The target was polyhydroxyalkanoic acid synthase from Rhodospirillales, possibly a single domain of it: MPKPLTLSIPHSLGRAEARRRLVDGMGEARARLSALSASVEESWTGDRLEFRVVALAQTIAGHIDVLDDSVEMEVRLPWALALLADRIRSKVTRQGTLMLEKK

The starting binder was a 121-residue nanobody (VHH): QVQLVESGGGLVQAGGSLRLSCTASGYTDGIYLTAWYRQAPGKERELVAAIIRNGKSNYADSVKGRFTISRDNTKNTVSLQMDSLKPEDTAVYYCNAFTLDDDPILLAAFWGQGTQVTVSS

Predicted complex (target, then binder):
């Protein structure tokens, strides 16, 4: 099995605002995934979001932890997408950094 | 927009070989991963092989050692060489491309119409 993709995105928003922005961003992501007839499951337990996306006979699953000064993320990629782990890490880190910029 | 066209399917006896081709047209610069899927009647579609832009590839366990995915950048073509074919390889084979653009999401995908592979005993 490929090892999980892990990443950490620092922020200075505080936990509540970071979580609010994450919820908004996930709404946008779900809308875009609908074009692939994707099954998207999400559930919050405290400040941890568990997610599971099934599309094209492939499953992407993981969790996001919202902390006071960072967002910590683990993504388990199917074996084909694991070939792109570095690029996925780069894009998610970039998009997450932009989302969590101070304001 | 990306269009994918598969070719190379057909009827072959067990132990034989076929080479499938998938040619991409349109704006192909955004394609980072190309994959072959297959679907036998009454079964779920399964991922068979994948290759990324830099040539790295991976395979389903059921085809390792028998199938080889390769990329020809000069023709925007990804091929699947299928050797030592077995009746259980009989399926419609689909080419799939994933794009990774700033505006579209990672899961933007394009499919060909499929090509039939039939392996007789």
């Amino acid at each position: 099995m490929p090892k999980p993709l892990t990443l950490s995105i620092p922020h200075s928003l505080g936990r509540a605002e970071a979580r609010r922005r994450l919820v908004d961003g996930m709404g946008e992501a779900r809308a875009r995934l609908s074009a692939l007839s994707a099954s998207v499951e999400e559930s919050w337990t405290g400040d941890r979001l568990e997610f599971r996306v099934v599309a094209l006979a492939q499953t992407i699953a993981g969790h996001i932890d919202v902390l006071d000064d960072s967002v910590e993320m683990e993504v388990r990629l199917p074996w084909a997408l694991a070939l792109l782990a570095d690029r996925i890490r780069s894009k998610v880190t970039r998009q997450g950094t932009l989302m969590l910029e101070k304001k | 927009q990306v269009q994918l066209v598969e070719s190379g399917g057909g009827l072959v006896q067990a132990g034989g070989s076929l080479r499938l081709s998938c040619t991409a047209s349109g704006y192909t610069d955004g394609i980072y991963l190309t994959a072959w899927y297959r679907q036998a009647p009454g079964k779920e579609r399964e991922l068979v092989a994948a290759i990324i832009r830099n040539g790295k590839s991976n395979y389903a366990d059921s085809v390792k050692g028998r199938f080889t995915i390769s990329r020809d950048n000069t023709k925007n073509t990804v091929s699947l060489q299928m050797d030592s074919l077995k009746p259980e390889d009989t399926a419609v084979y689909y080419c799939n491309a994933f794009t990774l653009d700033d505006d579209p999401i990672l899961l933007a995908a394009f499919w060909g119409q499929g090509t039939q592979v039939t392996v007789s005993s």

Residues are numbered sequentially along each chain, without an antibody numbering scheme. The site was largely helical. Target Trp79, Ala80, Leu83 and Leu84 formed a hydrophobic patch facing the binder's CDR1, CDR2 and framework. CDR3 reached target Leu36 and the basic residues Arg32, Arg87 and Lys91, while target Leu56, in a loop, met both CDR3 and framework.

All structures and binding effects here are predictions, not measurements. Each variant was built on, and compared with, the best design so far, called the reference.

## Variant 1: position 57

Relative to the starting design, p.Ser57Thr was predicted to disfavor complex formation. Binder Ser57, in CDR2, only grazed target Leu83, yet with threonine the binder could not be placed confidently. So light a contact does not explain the loss.

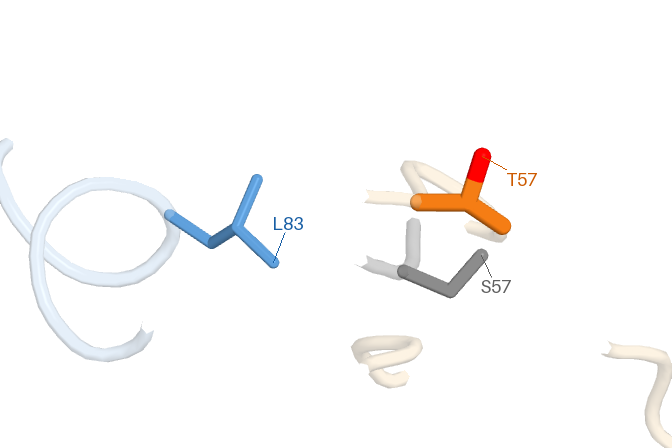
p.Ser57Thr beside target Leu83, with the old side chain gray, the new one orange and target residues blue. Only one of the repeated predictions is pictured each time, with dashes for its possible hydrogen bonds; the text goes by what most predictions agree on, which may be fewer bonds.

## Variant 2: position 107

With p.Leu107Met, predicted affinity held about level. In CDR3, leucine had rested against target Leu36, whereas methionine just brushed target Leu33 and Leu36. A flexible hydrophobic chain seemed an adequate substitute, but the reference stayed.

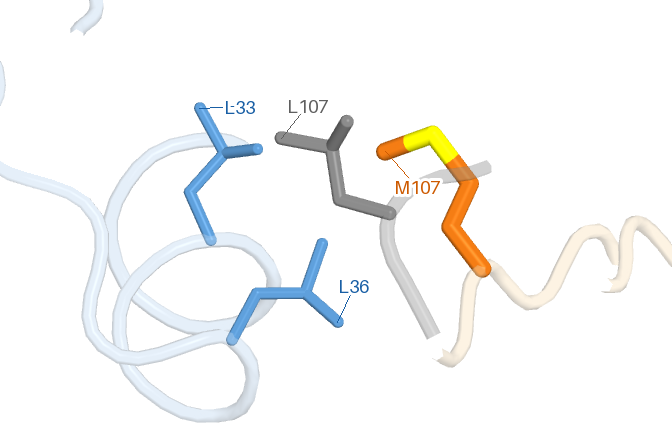
p.Leu107Met near target Leu33 and Leu36, with the old binder laid onto the new pose.

## Variant 3: positions 52, 59 and 107

Under p.Ile52Tyr/p.Tyr59Ser/p.Leu107Asp, computed affinity moved downward. No reliable pose emerged. Binder Ile52 in CDR2 had packed against target Leu83 and Leu84, and binder Tyr59 had skimmed target Trp79. Crowding at 52, or a charge at 107 facing target Leu36, could each be responsible.

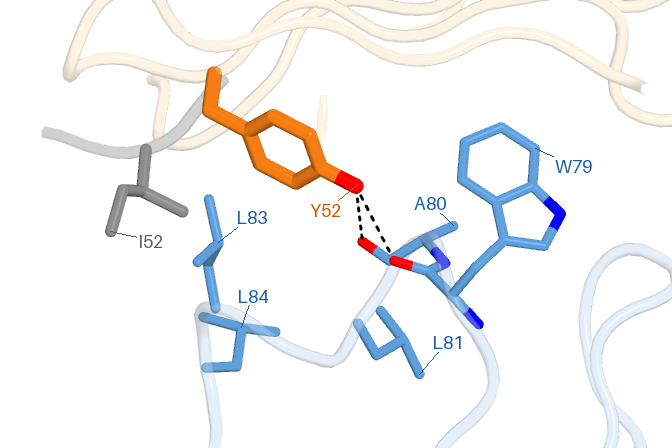
p.Ile52Tyr beside target Trp79, Ala80, Leu81, Leu83 and Leu84.

## Variant 4: positions 52, 101 and 103

When p.Ile52Lys/p.Asp101Tyr/p.Asp103Gly was modeled, the complex was destabilized. Its geometry became uncertain. In CDR3, Asp101 had lightly touched target Lys91, and Asp103 had no steady partner. Placing lysine by the target's leucines while removing acids near its basic residues plausibly hurt, though the effects were not separated.

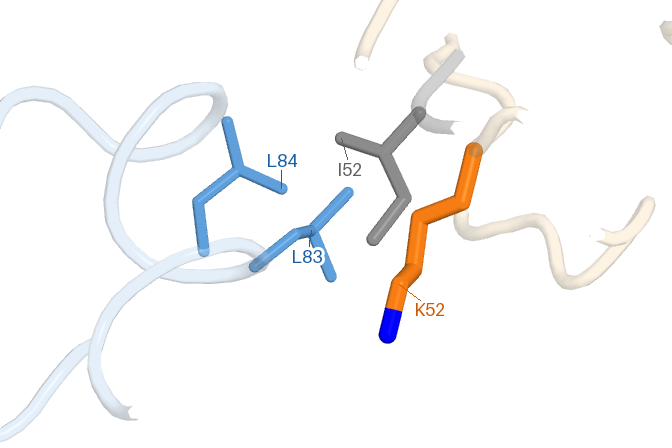
p.Ile52Lys beside target Leu83 and Leu84.

## Variant 5: positions 52 and 108

The pair p.Ile52Leu/p.Ala108Met was predicted to disfavor binding. Again there was no dependable pose. Leucine keeps isoleucine's hydrophobicity but moves its branch, which may fit target Leu83 and Leu84 poorly. Alternatively, methionine may have crowded the spot where binder Ala108 grazed target Leu36.

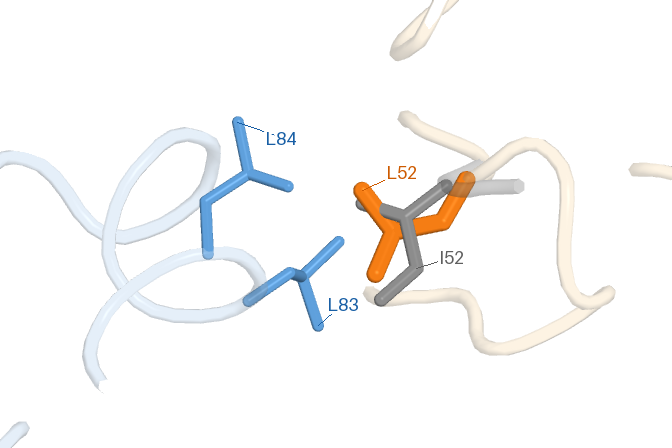
p.Ile52Leu beside target Leu83 and Leu84.

## Variant 6: position 107

As a result of p.Leu107Gly, predicted affinity decreased. Glycine removed the side chain that had covered target Leu36, and the binder's placement became unclear. Since methionine was tolerated, this position probably needs some hydrophobic bulk, although glycine may also have loosened CDR3.

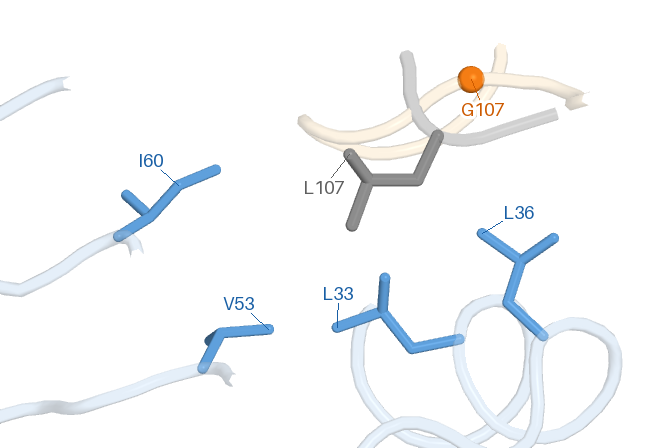
p.Leu107Gly near target Leu33, Leu36, Val53 and Ile60, with the variant laid onto the earlier design's pose.

## Variant 7: positions 33, 57 and 100

Under p.Leu33Val/p.Ser57Thr/p.Leu100Phe, expected affinity fell. No convincing pose was found. Binder Leu33 in CDR1 had contacted target Ala80, Leu81 and Leu84, and binder Leu100 in CDR3 had lain against target Arg87 and Lys91. Because p.Ser57Thr was unfavorable alone, the other mutations cannot be judged here.

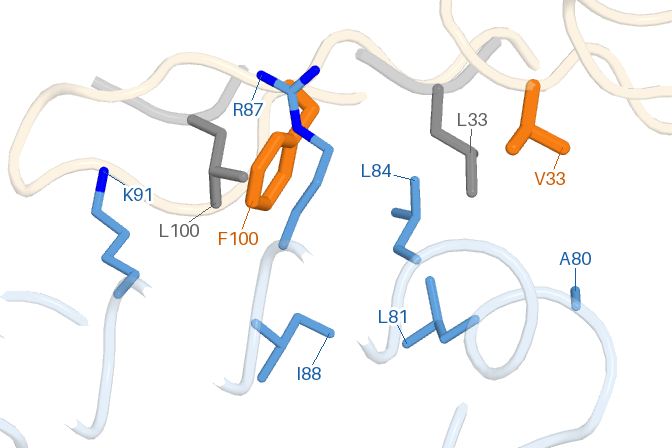
p.Leu100Phe and p.Leu33Val among target Ala80, Leu81, Leu84, Arg87, Ile88 and Lys91.

## Variant 8: position 105

Modeling p.Ile105Val left the complex about as stable as before. This CDR3 residue traded packing against target Arg32 for a backbone hydrogen bond to it. Isoleucine's extra carbon apparently mattered little, and the starting design remained the reference.

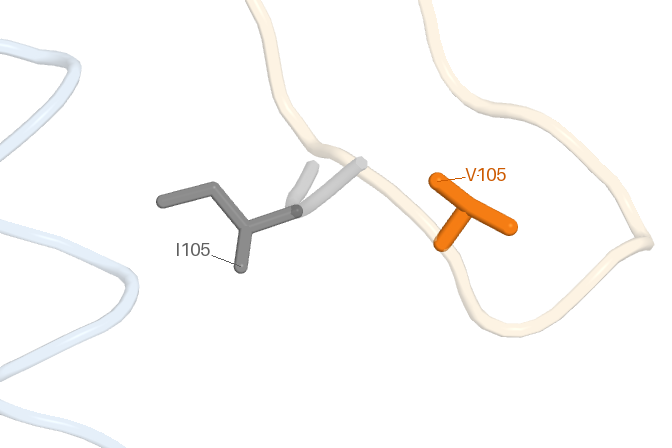
p.Ile105Val with the old binder laid onto the new pose, and no target residue close enough to draw.

## Variant 9: position 52

Relative to the reference, p.Ile52Thr was predicted to favor complex formation. Threonine kept the packing against target Leu83 and Leu84. Elsewhere, binder Tyr37 gained packing against target Leu56, while binder Ala50 lost target Ala80. Threonine branches like isoleucine but is smaller, so a compact residue may seat better here, consistent with the setbacks involving tyrosine, lysine and leucine. This became the reference.

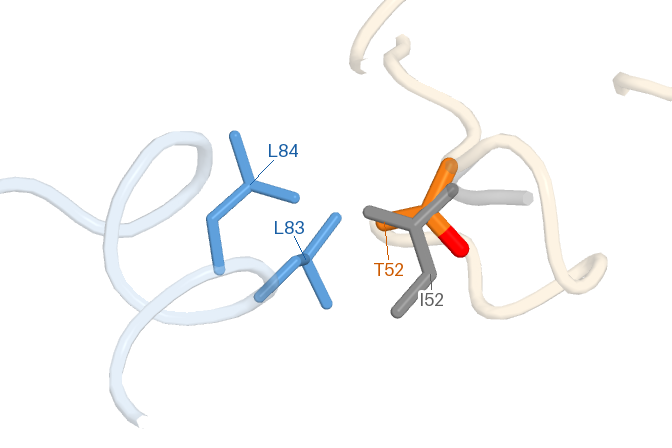
p.Ile52Thr against target Leu83 and Leu84.

## Variant 10: position 100

With p.Leu100Asn, computed affinity decreased. Asparagine hydrogen-bonded to target Lys91 but gave up leucine's packing against target Arg87 and Lys91, and binder Asp102 lost a salt bridge to Arg87. Arginine and lysine have long hydrocarbon stems, and covering them seemed worth more than the new bond.

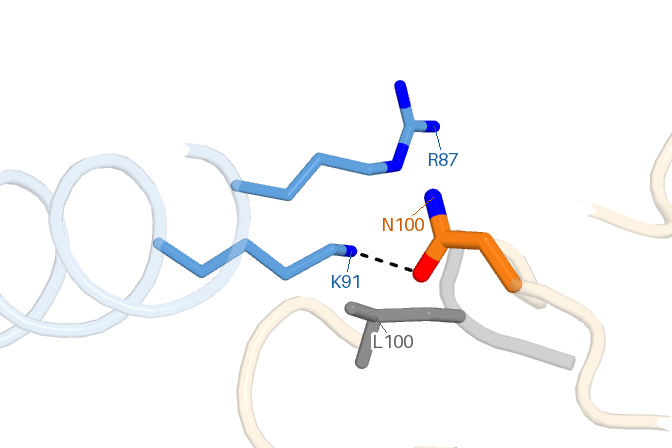
p.Leu100Asn beside target Arg87 and Lys91.

## Variant 11: positions 32 and 107

Under p.Tyr32Gln/p.Leu107Phe, predicted affinity hardly moved. In CDR1, glutamine reproduced tyrosine's packing against target Leu84 and Arg87 and its hydrogen bond to Arg87, suggesting that the ring was dispensable. Phenylalanine covered target Leu33 as well as Leu36. Neither mutation was carried forward.

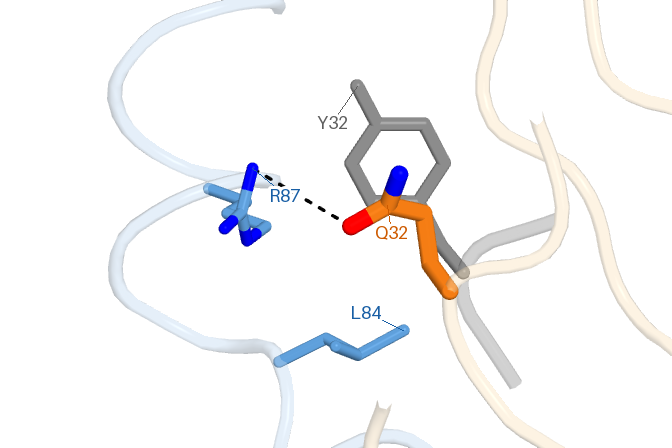
p.Tyr32Gln beside target Leu84 and Arg87.

## Variant 12: positions 32, 33 and 58

When p.Tyr32Gln/p.Leu33Met/p.Asn58Met was modeled, the complex was destabilized. Glutamine again kept tyrosine's contacts, binder Met33 still met target Ala80, and binder Met58 in CDR2 still packed against target Trp79 and Leu83. The contacts leave the decline unexplained, although glutamine's earlier tolerance casts suspicion on the methionines.

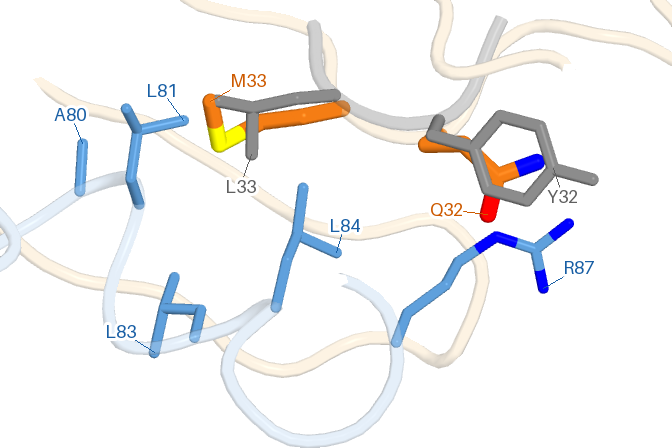
p.Tyr32Gln and p.Leu33Met near target Ala80, Leu81, Leu83, Leu84 and Arg87.

## Variant 13: position 105

In the prediction, p.Ile105Tyr left complex formation essentially unaffected. Isoleucine, in this reference, leaned on target Gln95, while tyrosine found no steady partner. That hydrophobic contact apparently contributed little, and the reference stayed.

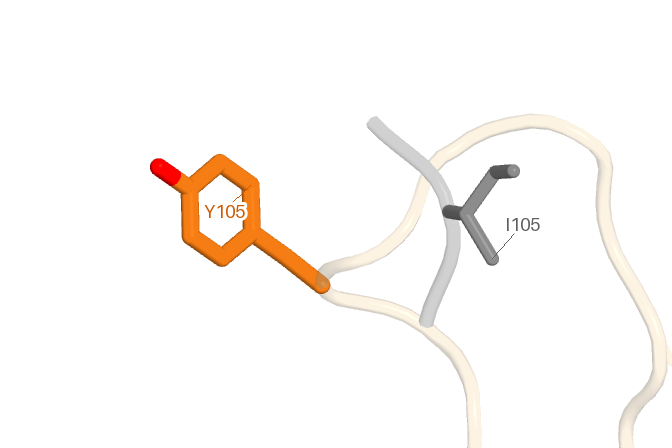
p.Ile105Tyr with the old binder laid onto the new pose, and no target residue close enough to draw.

## Variant 14: positions 32 and 58

As a result of p.Tyr32Val/p.Asn58Val, expected affinity decreased. Both valines preserved the packing at their positions, but binder Val32 could not hydrogen-bond to target Arg87. Framework Tyr37 also lost its hold on target Leu56 and bonded to target Gln58 instead. Either loss could have contributed.

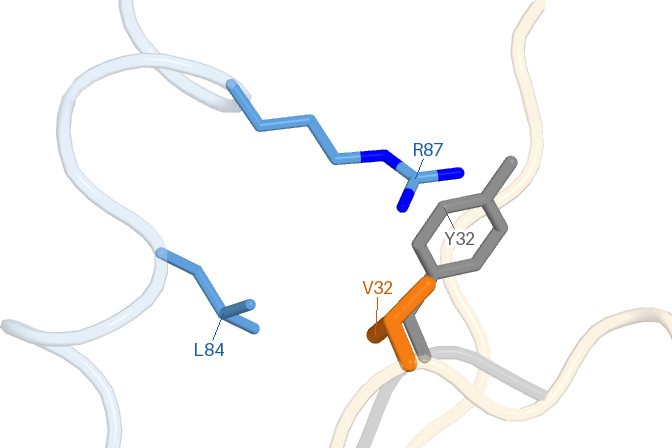
p.Tyr32Val beside target Leu84 and Arg87.

## Variant 15: positions 32 and 58

Under p.Tyr32Glu/p.Asn58Gly, predicted affinity moved upward. Glutamate kept the packing against target Leu84 and replaced the hydrogen bond to target Arg87 with a salt bridge. Glycine only skimmed target Trp79 and Leu83, while binder Ala50 now packed against Trp79. Charge pairing and extra room around the tryptophan are both plausible causes. The pair entered the reference together.

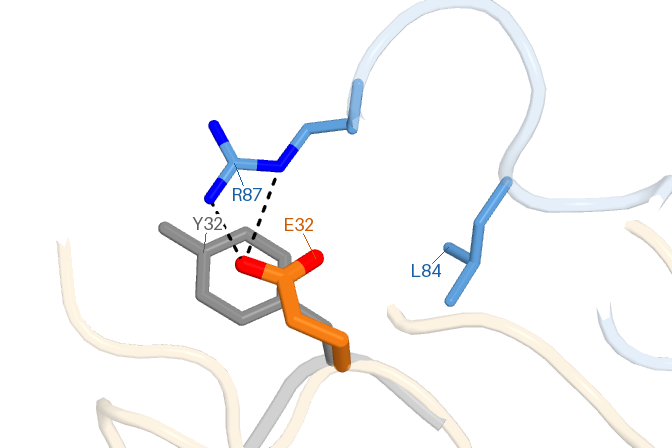
p.Tyr32Glu beside target Leu84 and Arg87.

## Variant 16: positions 96, 103 and 104

The modeled complex was less stable with p.Asn96His/p.Asp103Gly/p.Pro104Val. These CDR3 residues had only grazed target Leu56, Arg94 and Arg32, respectively, and their replacements engaged no better. Binder Tyr37 and Ala109 lost packing against target Leu56. Adding glycine and removing proline may have relaxed a useful loop shape.

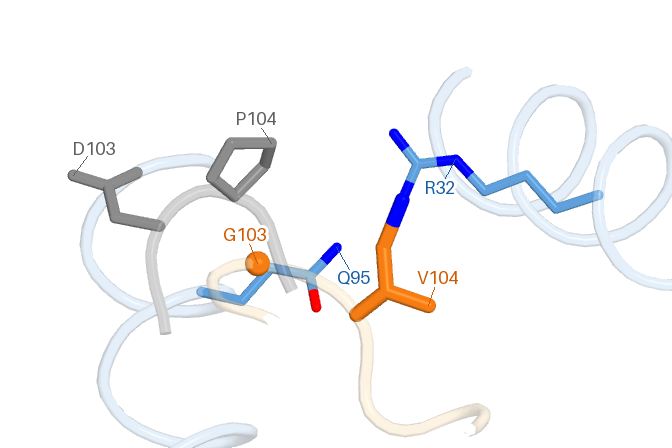
p.Pro104Val and p.Asp103Gly near target Arg32 and Gln95, with the old binder laid onto the new pose.

## Variant 17: positions 53, 100 and 105

Relative to the reference, p.Arg53Ser/p.Leu100Met/p.Ile105Asn was predicted to favor binding. Binder position 53 had no steady contact either way. Where leucine had met only target Lys91, methionine also packed against target Arg87 and bonded to it through the backbone. Asparagine kept isoleucine's contacts, adding packing against target Arg32 and hydrogen bonds to target Lys91 and Gln95. Binder Asp101 gained a backbone bond to Lys91. This richer network probably helped, though no mutation was isolated, and all three were carried forward.

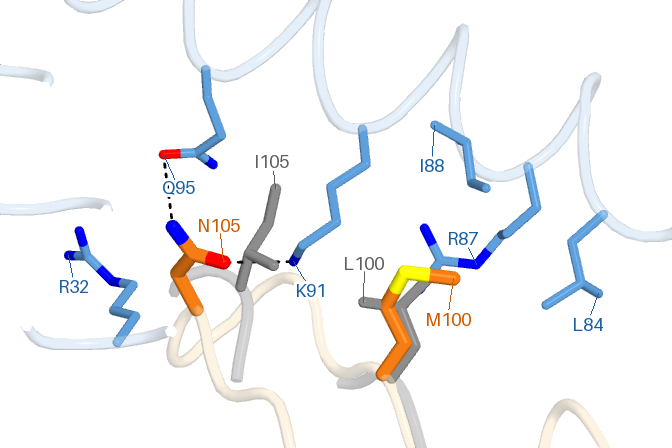
p.Ile105Asn and p.Leu100Met among target Arg32, Leu84, Arg87, Ile88, Lys91 and Gln95.

## Variant 18: positions 54, 58 and 105

With p.Asn54Ser/p.Gly58Asp/p.Asn105Leu, computed affinity dropped sharply. Binder position 54 still had no steady partner, but aspartate put a charge against hydrophobic target Trp79 and Leu83. Leucine lost asparagine's hydrogen bonds and only brushed target Arg32 and Gln95. Binder Met100 and Asp102 also lost their bonds to target Arg87. Both the misplaced charge and the broken network may have been costly.

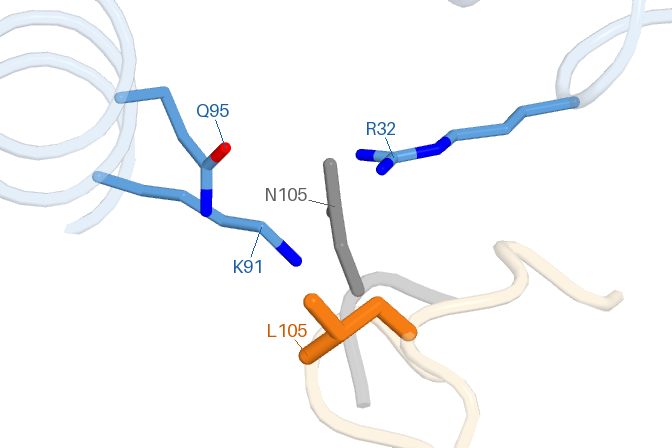
p.Asn105Leu near target Arg32, Lys91 and Gln95.

## Variant 19: positions 57, 101 and 109

Under p.Ser57Tyr/p.Asp101Thr/p.Ala109Arg, predicted affinity fell steeply. Tyrosine, like serine, barely reached target Leu83. Threonine lost aspartate's backbone bond to target Lys91, and arginine lost alanine's packing against target Leu56. Binder Met100 switched its backbone bond from target Arg87 to Lys91, and binder Tyr37 lost its bond to Leu56. The cost was probably spread across both regions.

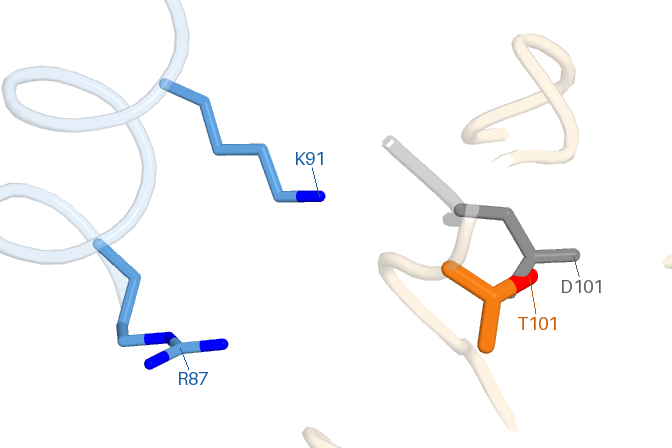
p.Asp101Thr near target Arg87 and Lys91.

## The overall best

Variant 17 was the best design, carrying p.Tyr32Glu/p.Ile52Thr/p.Arg53Ser/p.Asn58Gly/p.Leu100Met/p.Ile105Asn. It had a confidently modeled interface and was predicted to bind far better than the start.

Its sequence was: QVQLVESGGGLVQAGGSLRLSCTASGYTDGIELTAWYRQAPGKERELVAAITSNGKSGYADSVKGRFTISRDNTKNTVSLQMDSLKPEDTAVYYCNAFTMDDDPNLLAAFWGQGTQVTVSS

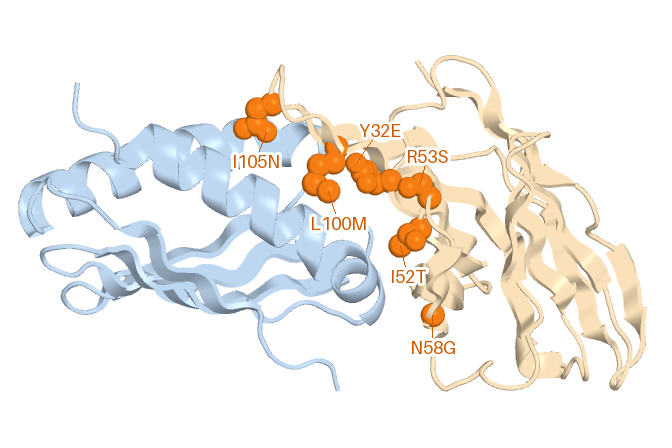
The final complex, with the target pale blue, the binder pale orange and side chains that differ from the start as orange spheres.

## What this target wants

Over target Trp79, Leu83 and Leu84, the predictions favor compact CDR2 residues: threonine at 52, the only improvement shown in isolation, and probably glycine at 58. Binder Leu33, Leu47 and Ala50 completed that patch. Target Leu36 called for hydrophobic bulk at binder 107, while binder Tyr37, Ala109 and Trp111 held target Leu56.

Around target Arg87, Lys91 and Gln95, they favor acids at binder 32, 101 and 102, a long nonpolar chain at 100 and a hydrogen-bonding asparagine at 105, though much of this evidence came from combined mutations.

They argue against threonine at binder 57, asparagine at 100 and glycine at 107. More tentatively, they disfavor large residues at 52 and charges facing the target's hydrophobic residues from 52, 58, 107 or 109.